Substitutions in a nanobody against a bacterial S4 domain protein

The target was a bacterial RNA-binding S4 domain-containing protein.

Target sequence: MSGRKLQQLDFALRGEFITLDALLKATGLADSGGAAKQLIQSGQVQVDGREELRRGAKLRAGQVVAVSGARVRLLAAEGAGSA

Starting nanobody, numbered sequentially along the chain: DVQLVESGGGLVQAGGSLRLSCAASGFTSSDGFGYWGRQAPGKGREWVSGIVDDGGSLAYASSVKGRFTISRDNAKNTLYLQMNNLKPEDTALYYCARRYDLDNDDDPPYWGQGTQVTVSS

In silico complex, binder last:
Amino acid sequence: MSGRKLQQLDFALRGEFITLDALLKATGLADSGGAAKQLIQSGQVQVDGREELRRGAKLRAGQVVAVSGARVRLLAAEGAGSA
Amino acid sequence: DVQLVESGGGLVQAGGSLRLSCAASGFTSSDGFGYWGRQAPGKGREWVSGIVDDGGSLAYASSVKGRFTISRDNAKNTLYLQMNNLKPEDTALYYCARRYDLDNDDDPPYWGQGTQVTVSS
Repeated sequence: MSGRKLQQLDFALRGEFITLDALLKATGLADSGGAAKQLIQSGQVQVDGREELRRGAKLRAGQVVAVSGARVRLLAAEGAGSA
Repeated sequence: DVQLVESGGGLVQAGGSLRLSCAASGFTSSDGFGYWGRQAPGKGREWVSGIVDDGGSLAYASSVKGRFTISRDNAKNTLYLQMNNLKPEDTALYYCARRYDLDNDDDPPYWGQGTQVTVSS
């Protein structure tokens, strides 16, 4: 498909982490676990500017995931205070 | 039988609001995630907003953040998208997707048929 635009996504993470493959599935950037694995293992995904090949990499607030056509910023959820 | 039925679309003037619903039937579990996507004529699909069944992690495309709010009602197994301050570029077919198991490589998303949103100036 030609003409794809870069999407910028803000992901407000409420738990400690989300795995890279779960993030790609949750944002619809991959249609299945197998598709997520292929994107990751083909080197199409970067975490914080570095290639990430592990589908189970744990991603936390403050990190940025880049894949062709999208950039996802992981943020701490609003109202989720630390006491 | 899993079915997703979107509703709430229509024709609205710029600056207006709509609330989309995605009612799920045949689901017996709330685990997994749900999201809204949209597709304008002649354009690729655009992810809009999602919610994860980890206690409510939320995500928005930057183009809609601050204007759209995703929510869900677990008792009704329904996903909502409140769309405020609508603009003509929001015109698209809006569809929801749900998944049951994040760990299943072969678990494709269940998709609804979509509901048309048309924003006129």

All structures and effects were predicted by computation, and none was measured experimentally.

The first mutant, with F to M at position 33, Y to F at 35, G to K at 56 and S to D at 57, was a weaker predicted binder than the starting design, which remained the incumbent. F33 and Y35 in CDR1 had lain against target K25, A26 and G28, and S57 in CDR2 against target F11 and L13. No reliable pose emerged to explain the loss.

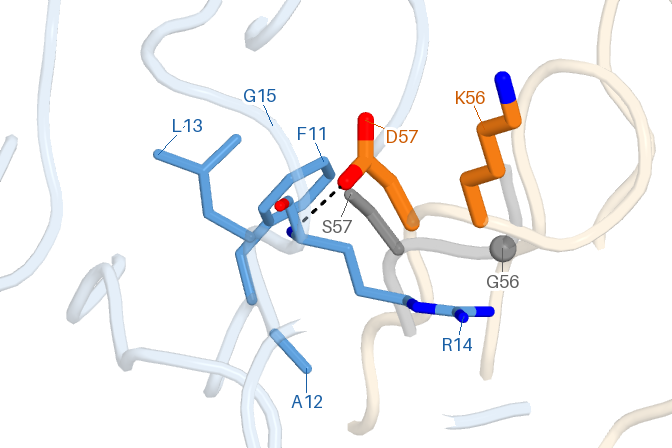
S to D at 57 and G to K at 56 near target F11 to G15, with old side chains gray, new ones orange and target residues blue. Throughout, dashed lines are the polar contacts of just the one model drawn; the text counts only contacts that most of the models share.

Combining S to D at position 57 with L to V at 102 resulted in a predicted loss of binding. S57 had hydrogen-bonded to the backbone of target R14, and L102 in CDR3 had rested on target K25. The mutant could not be placed confidently, and neither substitution could be singled out.

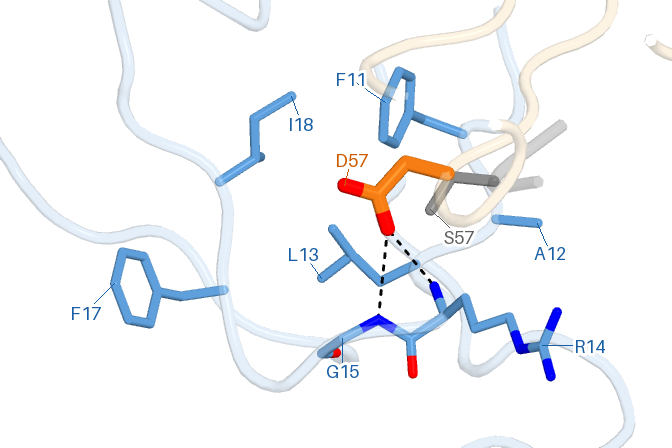
S to D at 57 near target F11, L13 and R14.

Predicted binding improved greatly with F to Y at position 33, R to G at 99, D to Y at 103 and N to S at 104. The bond from R99 to the backbone of target D31 disappeared, but Y103 reached target A22, and the S104 backbone hydrogen-bonded to target K25 and G33. The D101 backbone also engaged target K25, while L102 gained target A22 and A26. CDR3 apparently fitted the helical surface more closely, and all four substitutions were carried forward.

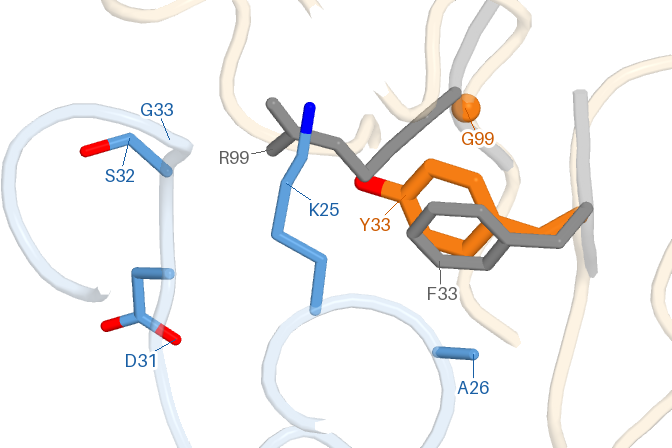
F to Y at 33 and R to G at 99 near target K25, A26 and D31.

The computed effect of V to N at position 52, S to Y at 57, L to Y at 102 and D to N at 105 was strongly detrimental. V52 and S57 had touched target F11, L102 had covered target A22 and A26, and D105 had formed a salt bridge with target R55. Without a dependable pose, crowding and lost charge remained only possible causes.

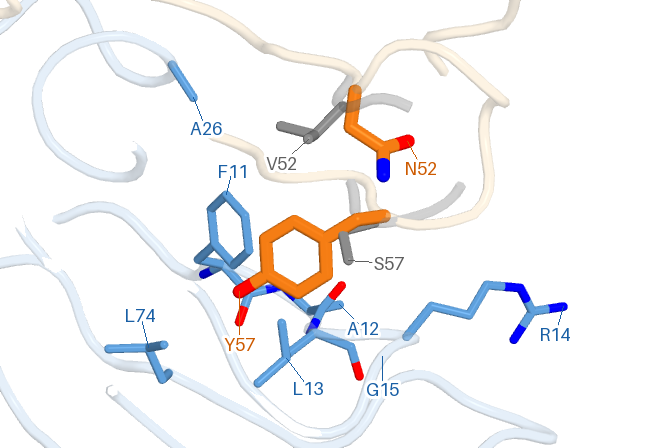
S to Y at 57 and V to N at 52, laid onto the incumbent's pose near target F11 and L13.

Substituting S to E at position 57 and D to N at 105 greatly destabilized the modelled complex. Although E57 lay along target F11 to R14, it lacked serine's hydrogen bond. N105 made only a hydrogen bond to target R55 and lost the backbone bonds to target G33 and G34. The extra packing seemingly could not replace these polar interactions.

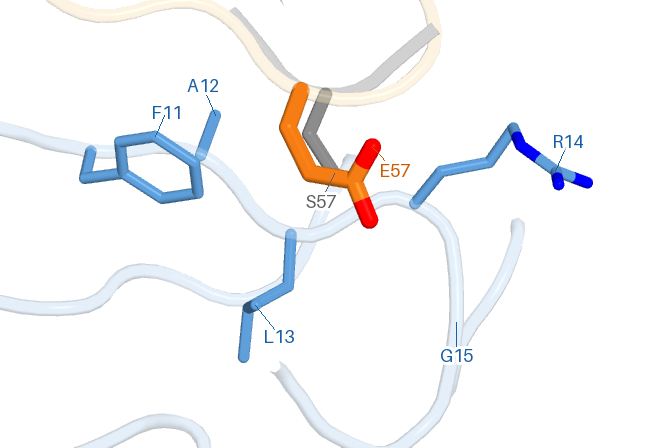
S to E at 57 beside target F11 to G15.

With G to Q at position 56 and S to M at 57, expected binding was reduced. Q56 made a backbone bond with target R14, and M57 contacted target F11, L13 and I18. However, serine's hydrogen bond was gone and V52 left target F11, again suggesting that more packing at 57 was insufficient.

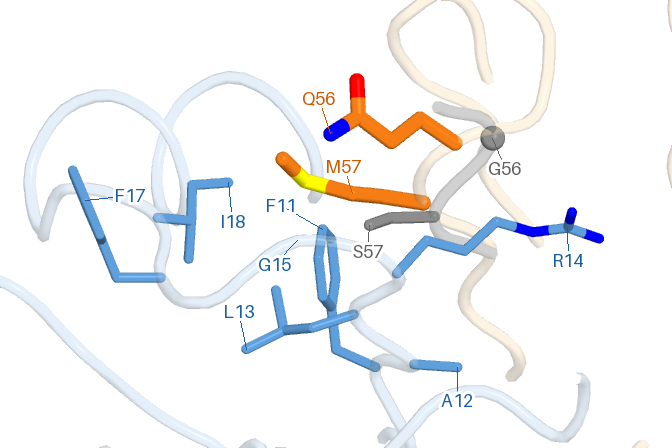
S to M at 57 and G to Q at 56 near target F11, L13, R14 and I18.

The mutant with G to P at position 55 and L to V at 102 was comparable to the incumbent in predicted binding and was not retained. Proline added packing against target R14, while the shorter valine kept target A22 and A26 but no longer leaned on K25. D105 lost its backbone bonds, so gains and losses may have cancelled.

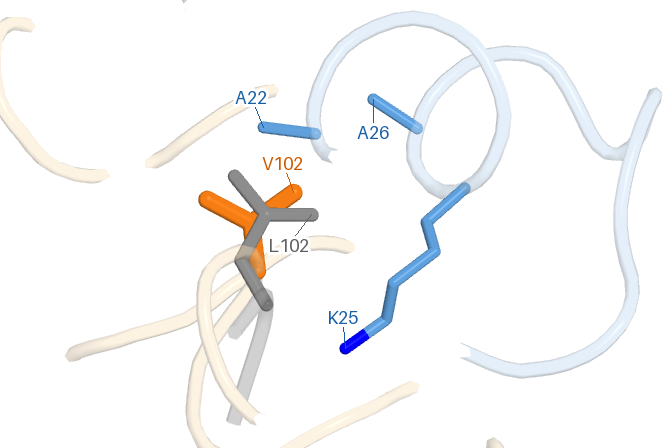
L to V at 102 beside target A22, K25 and A26.

Pairing G to P at position 55 with S to D at 57 resulted in a predicted improvement, and this mutant became the incumbent. P55 exchanged a backbone bond to target R14 for contact with target G15. D57 preserved serine's interactions and added target L13. Both substitutions had appeared earlier without a gain, so their value probably depended on each other or on the altered CDR3.

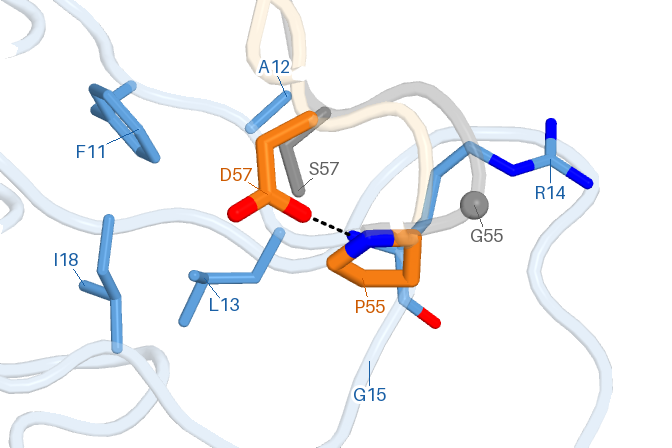
S to D at 57 and G to P at 55 near target F11, L13, R14 and G15.

Modelled binding worsened sharply with P to V at position 55 and S to G at 104. P55 had touched target G15, and the S104 backbone had bonded to target K25 and G33. Both substitutions could have loosened the loops, though no trustworthy pose was available to show it.

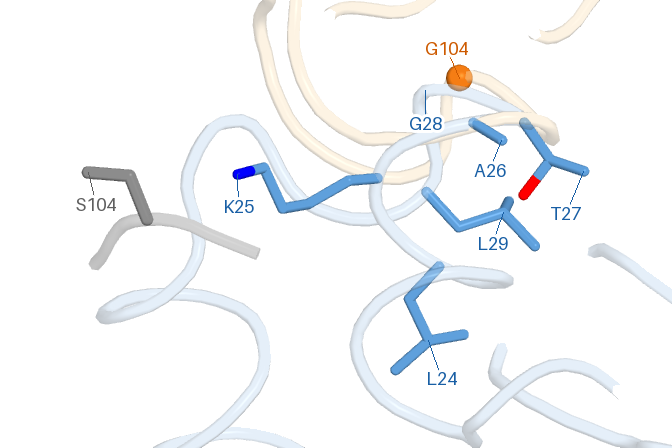
S to G at 104, laid onto the incumbent's pose near target K25 and A26.

The predicted effect of Y to L at position 33 and A to V at 59 was highly detrimental. Y33 had rested against target K25, and A59 against target F11. The mutant's placement was uncertain, but losing the ring or enlarging the alanine might have spoiled the fit.

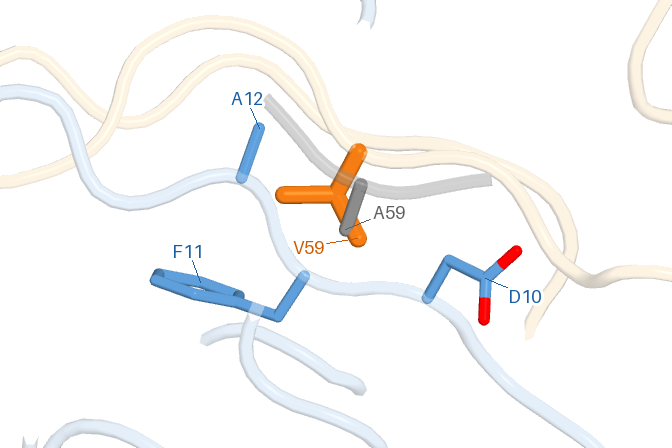
A to V at 59 beside target D10, F11 and A12.

Changing Y to D at position 33 and L to V at 102 was computed to destabilize the complex severely. The original residues had covered target A22, K25 and A26, and the new contacts could not be established. Since V102 had once been tolerated, suspicion fell more on the lost ring.

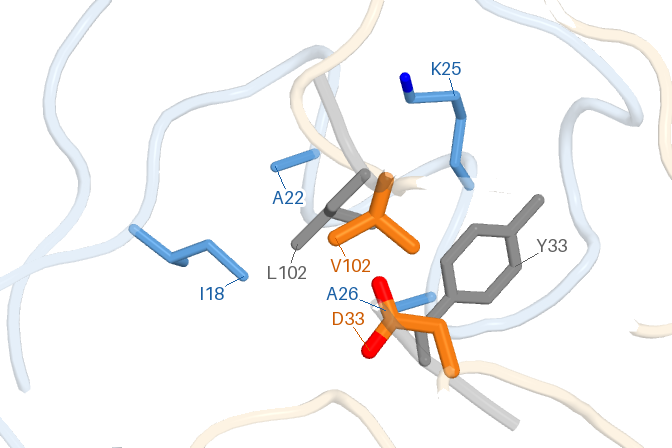
L to V at 102 and Y to D at 33 near target A22, K25 and A26.

With Y to F at position 33 and P to R at 108, predicted binding was maintained, and the incumbent stayed. F33 contacted target K25 and A26, suggesting that the tyrosine hydroxyl was dispensable. R108, like proline, only grazed target D31 and S32.

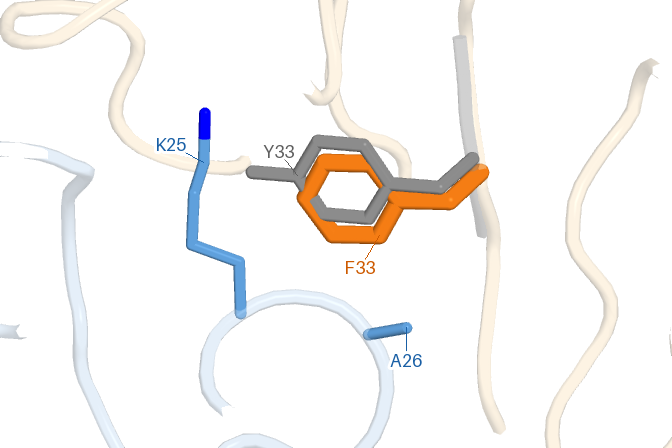
Y to F at 33 beside target K25 and A26.

The mutant with Y to S at position 33, L to I at 102, S to I at 104 and P to S at 108 was a far weaker predicted binder. The first three positions had all engaged target K25. Their joint replacement plausibly disturbed that cluster, although no pose was reliable.

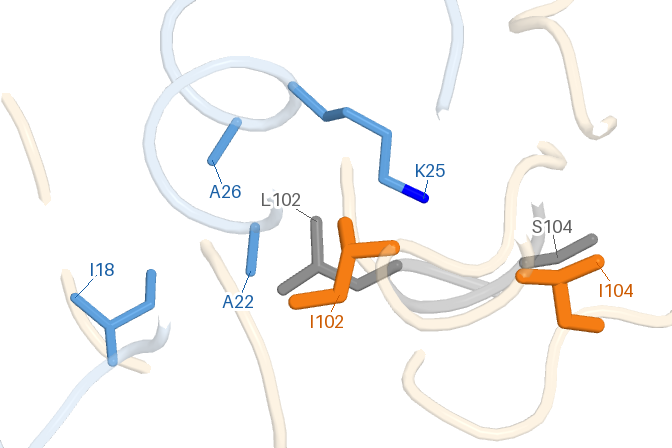
L to I at 102 and S to I at 104 near target A22, K25 and A26.

Introducing Y to I at position 35 and D to Y at 107 resulted in a large predicted loss. I35 touched target A26 instead of G28, and Y107 found no stable partner where aspartate had brushed target K25 and D31. S104 and D105 lost their backbone bonds to the target's G33 and G34 segment, suggesting a disturbance along CDR3.

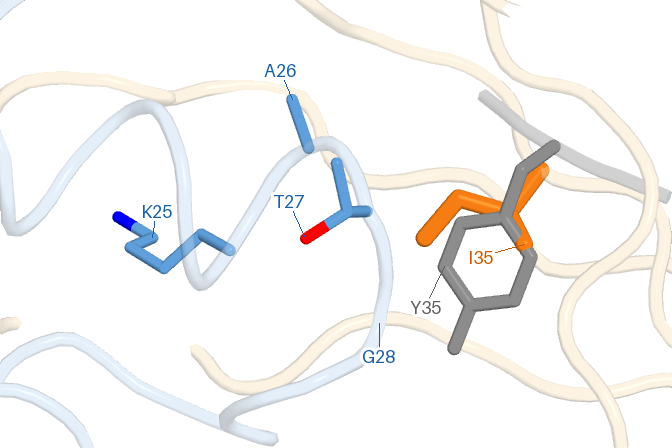
Y to I at 35 beside target K25 to G28.

Computed binding worsened greatly with G to Y at position 56 and D to T at 57. Y56 settled against target R14, but T57 traded target L13 for A12 and lost the hydrogen bond to the target R14 backbone. That bond may have mattered more than the added packing.

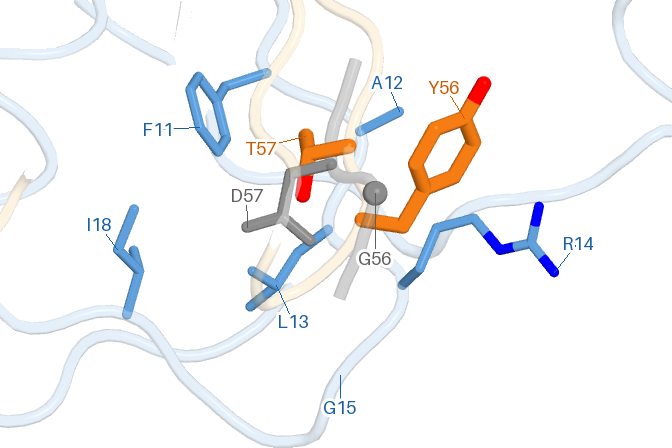
D to T at 57 and G to Y at 56 near target F11 to G15.

The predicted effect of L to F at position 58 and P to R at 108 was favorable, and both were carried forward. F58 kept leucine's backbone bond with target A12 and added packing against target A12, R14 and A77, while D57 gained a bond to the target G15 backbone. R108 remained peripheral, making the aromatic ring the likelier contributor, though it was never tested alone.

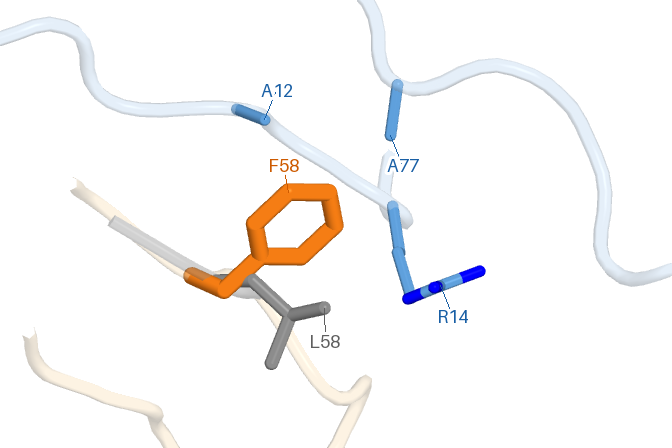
L to F at 58 beside target A12, R14 and A77.

Together, Y to R at position 33, Y to F at 35, D to L at 101 and D to K at 105 were predicted to destabilize the complex greatly. Y33 and D101 had contacted target K25, and D105 had paired with target R55. The new positive charges may have repelled these basic residues, but the pose was unresolved.

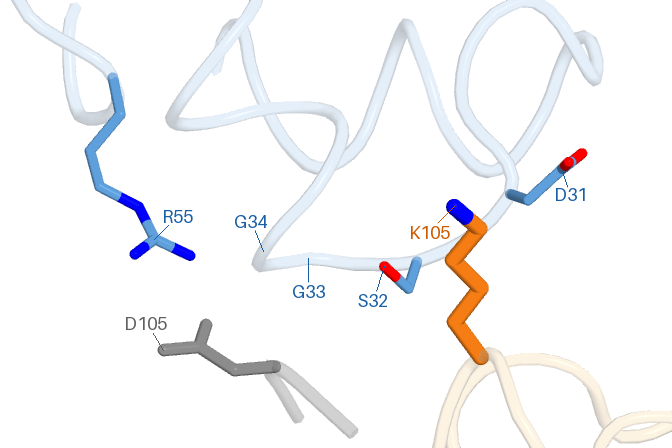
D to K at 105, laid onto the incumbent's pose near target G33, G34 and R55.

With Y to T at position 35, D to L at 57, F to W at 58 and D to W at 105, expected binding was much reduced. The mutant lacked the side chains that had bonded to target R14, G15 and R55. No convincing pose showed which change mattered.

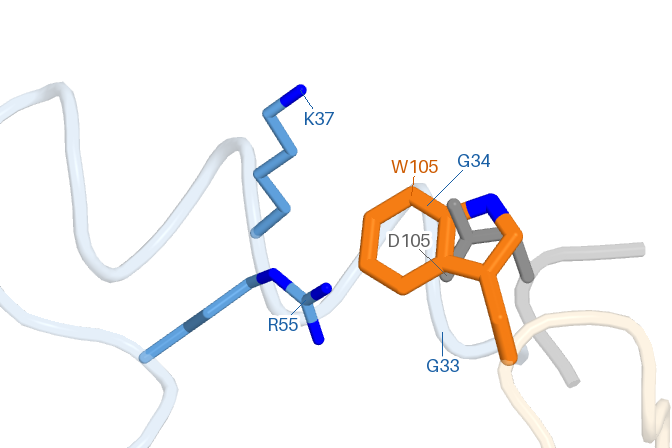
D to W at 105 near target G33, G34, K37 and R55.

The best design carried Y33, P55, D57, F58, G99, Y103, S104 and R108. Its interface was confidently modelled, and its predicted binding far exceeded that of the start.

Final sequence: DVQLVESGGGLVQAGGSLRLSCAASGFTSSDGYGYWGRQAPGKGREWVSGIVDDPGDFAYASSVKGRFTISRDNAKNTLYLQMNNLKPEDTALYYCARGYDLYSDDDRPYWGQGTQVTVSS

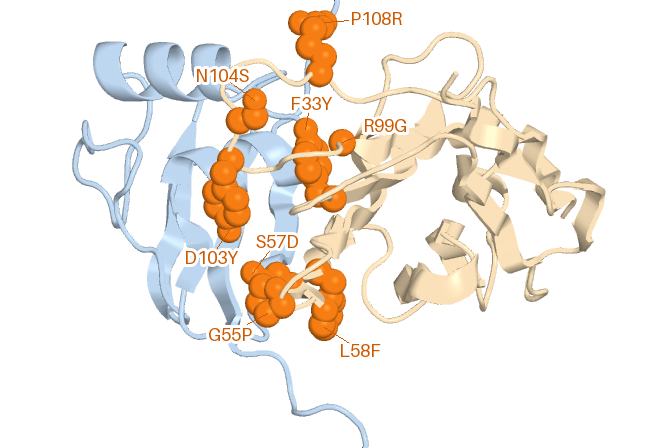
The final complex, with the target pale blue, the binder pale orange and substituted side chains as orange spheres.

Overall, the predictions favored a binder that engaged two surfaces. Along the target strand from Q7 to A12, binder W47, F58, Y60 and S62 supplied backbone hydrogen bonds, and K65 paired with target D10, although the framework positions were never varied. Nearby, the preferred combination was proline at 55, a short hydrogen-bonding side chain at 57, phenylalanine at 58 and small residues at 56 and 59.

On the target's helices, the predictions favored aromatic rings at 33 and 35, an aliphatic side chain at 102, a CDR3 backbone bonded to target K25, G33 and G34, and aspartates at 105 and 107 facing target R55 and K25, respectively. They disfavored mutants that removed the ring at 33 or 35, put a long or bulky residue at 57, or gave up the negative charge at 105. Because every mutant combined substitutions, these preferences were inferred rather than isolated.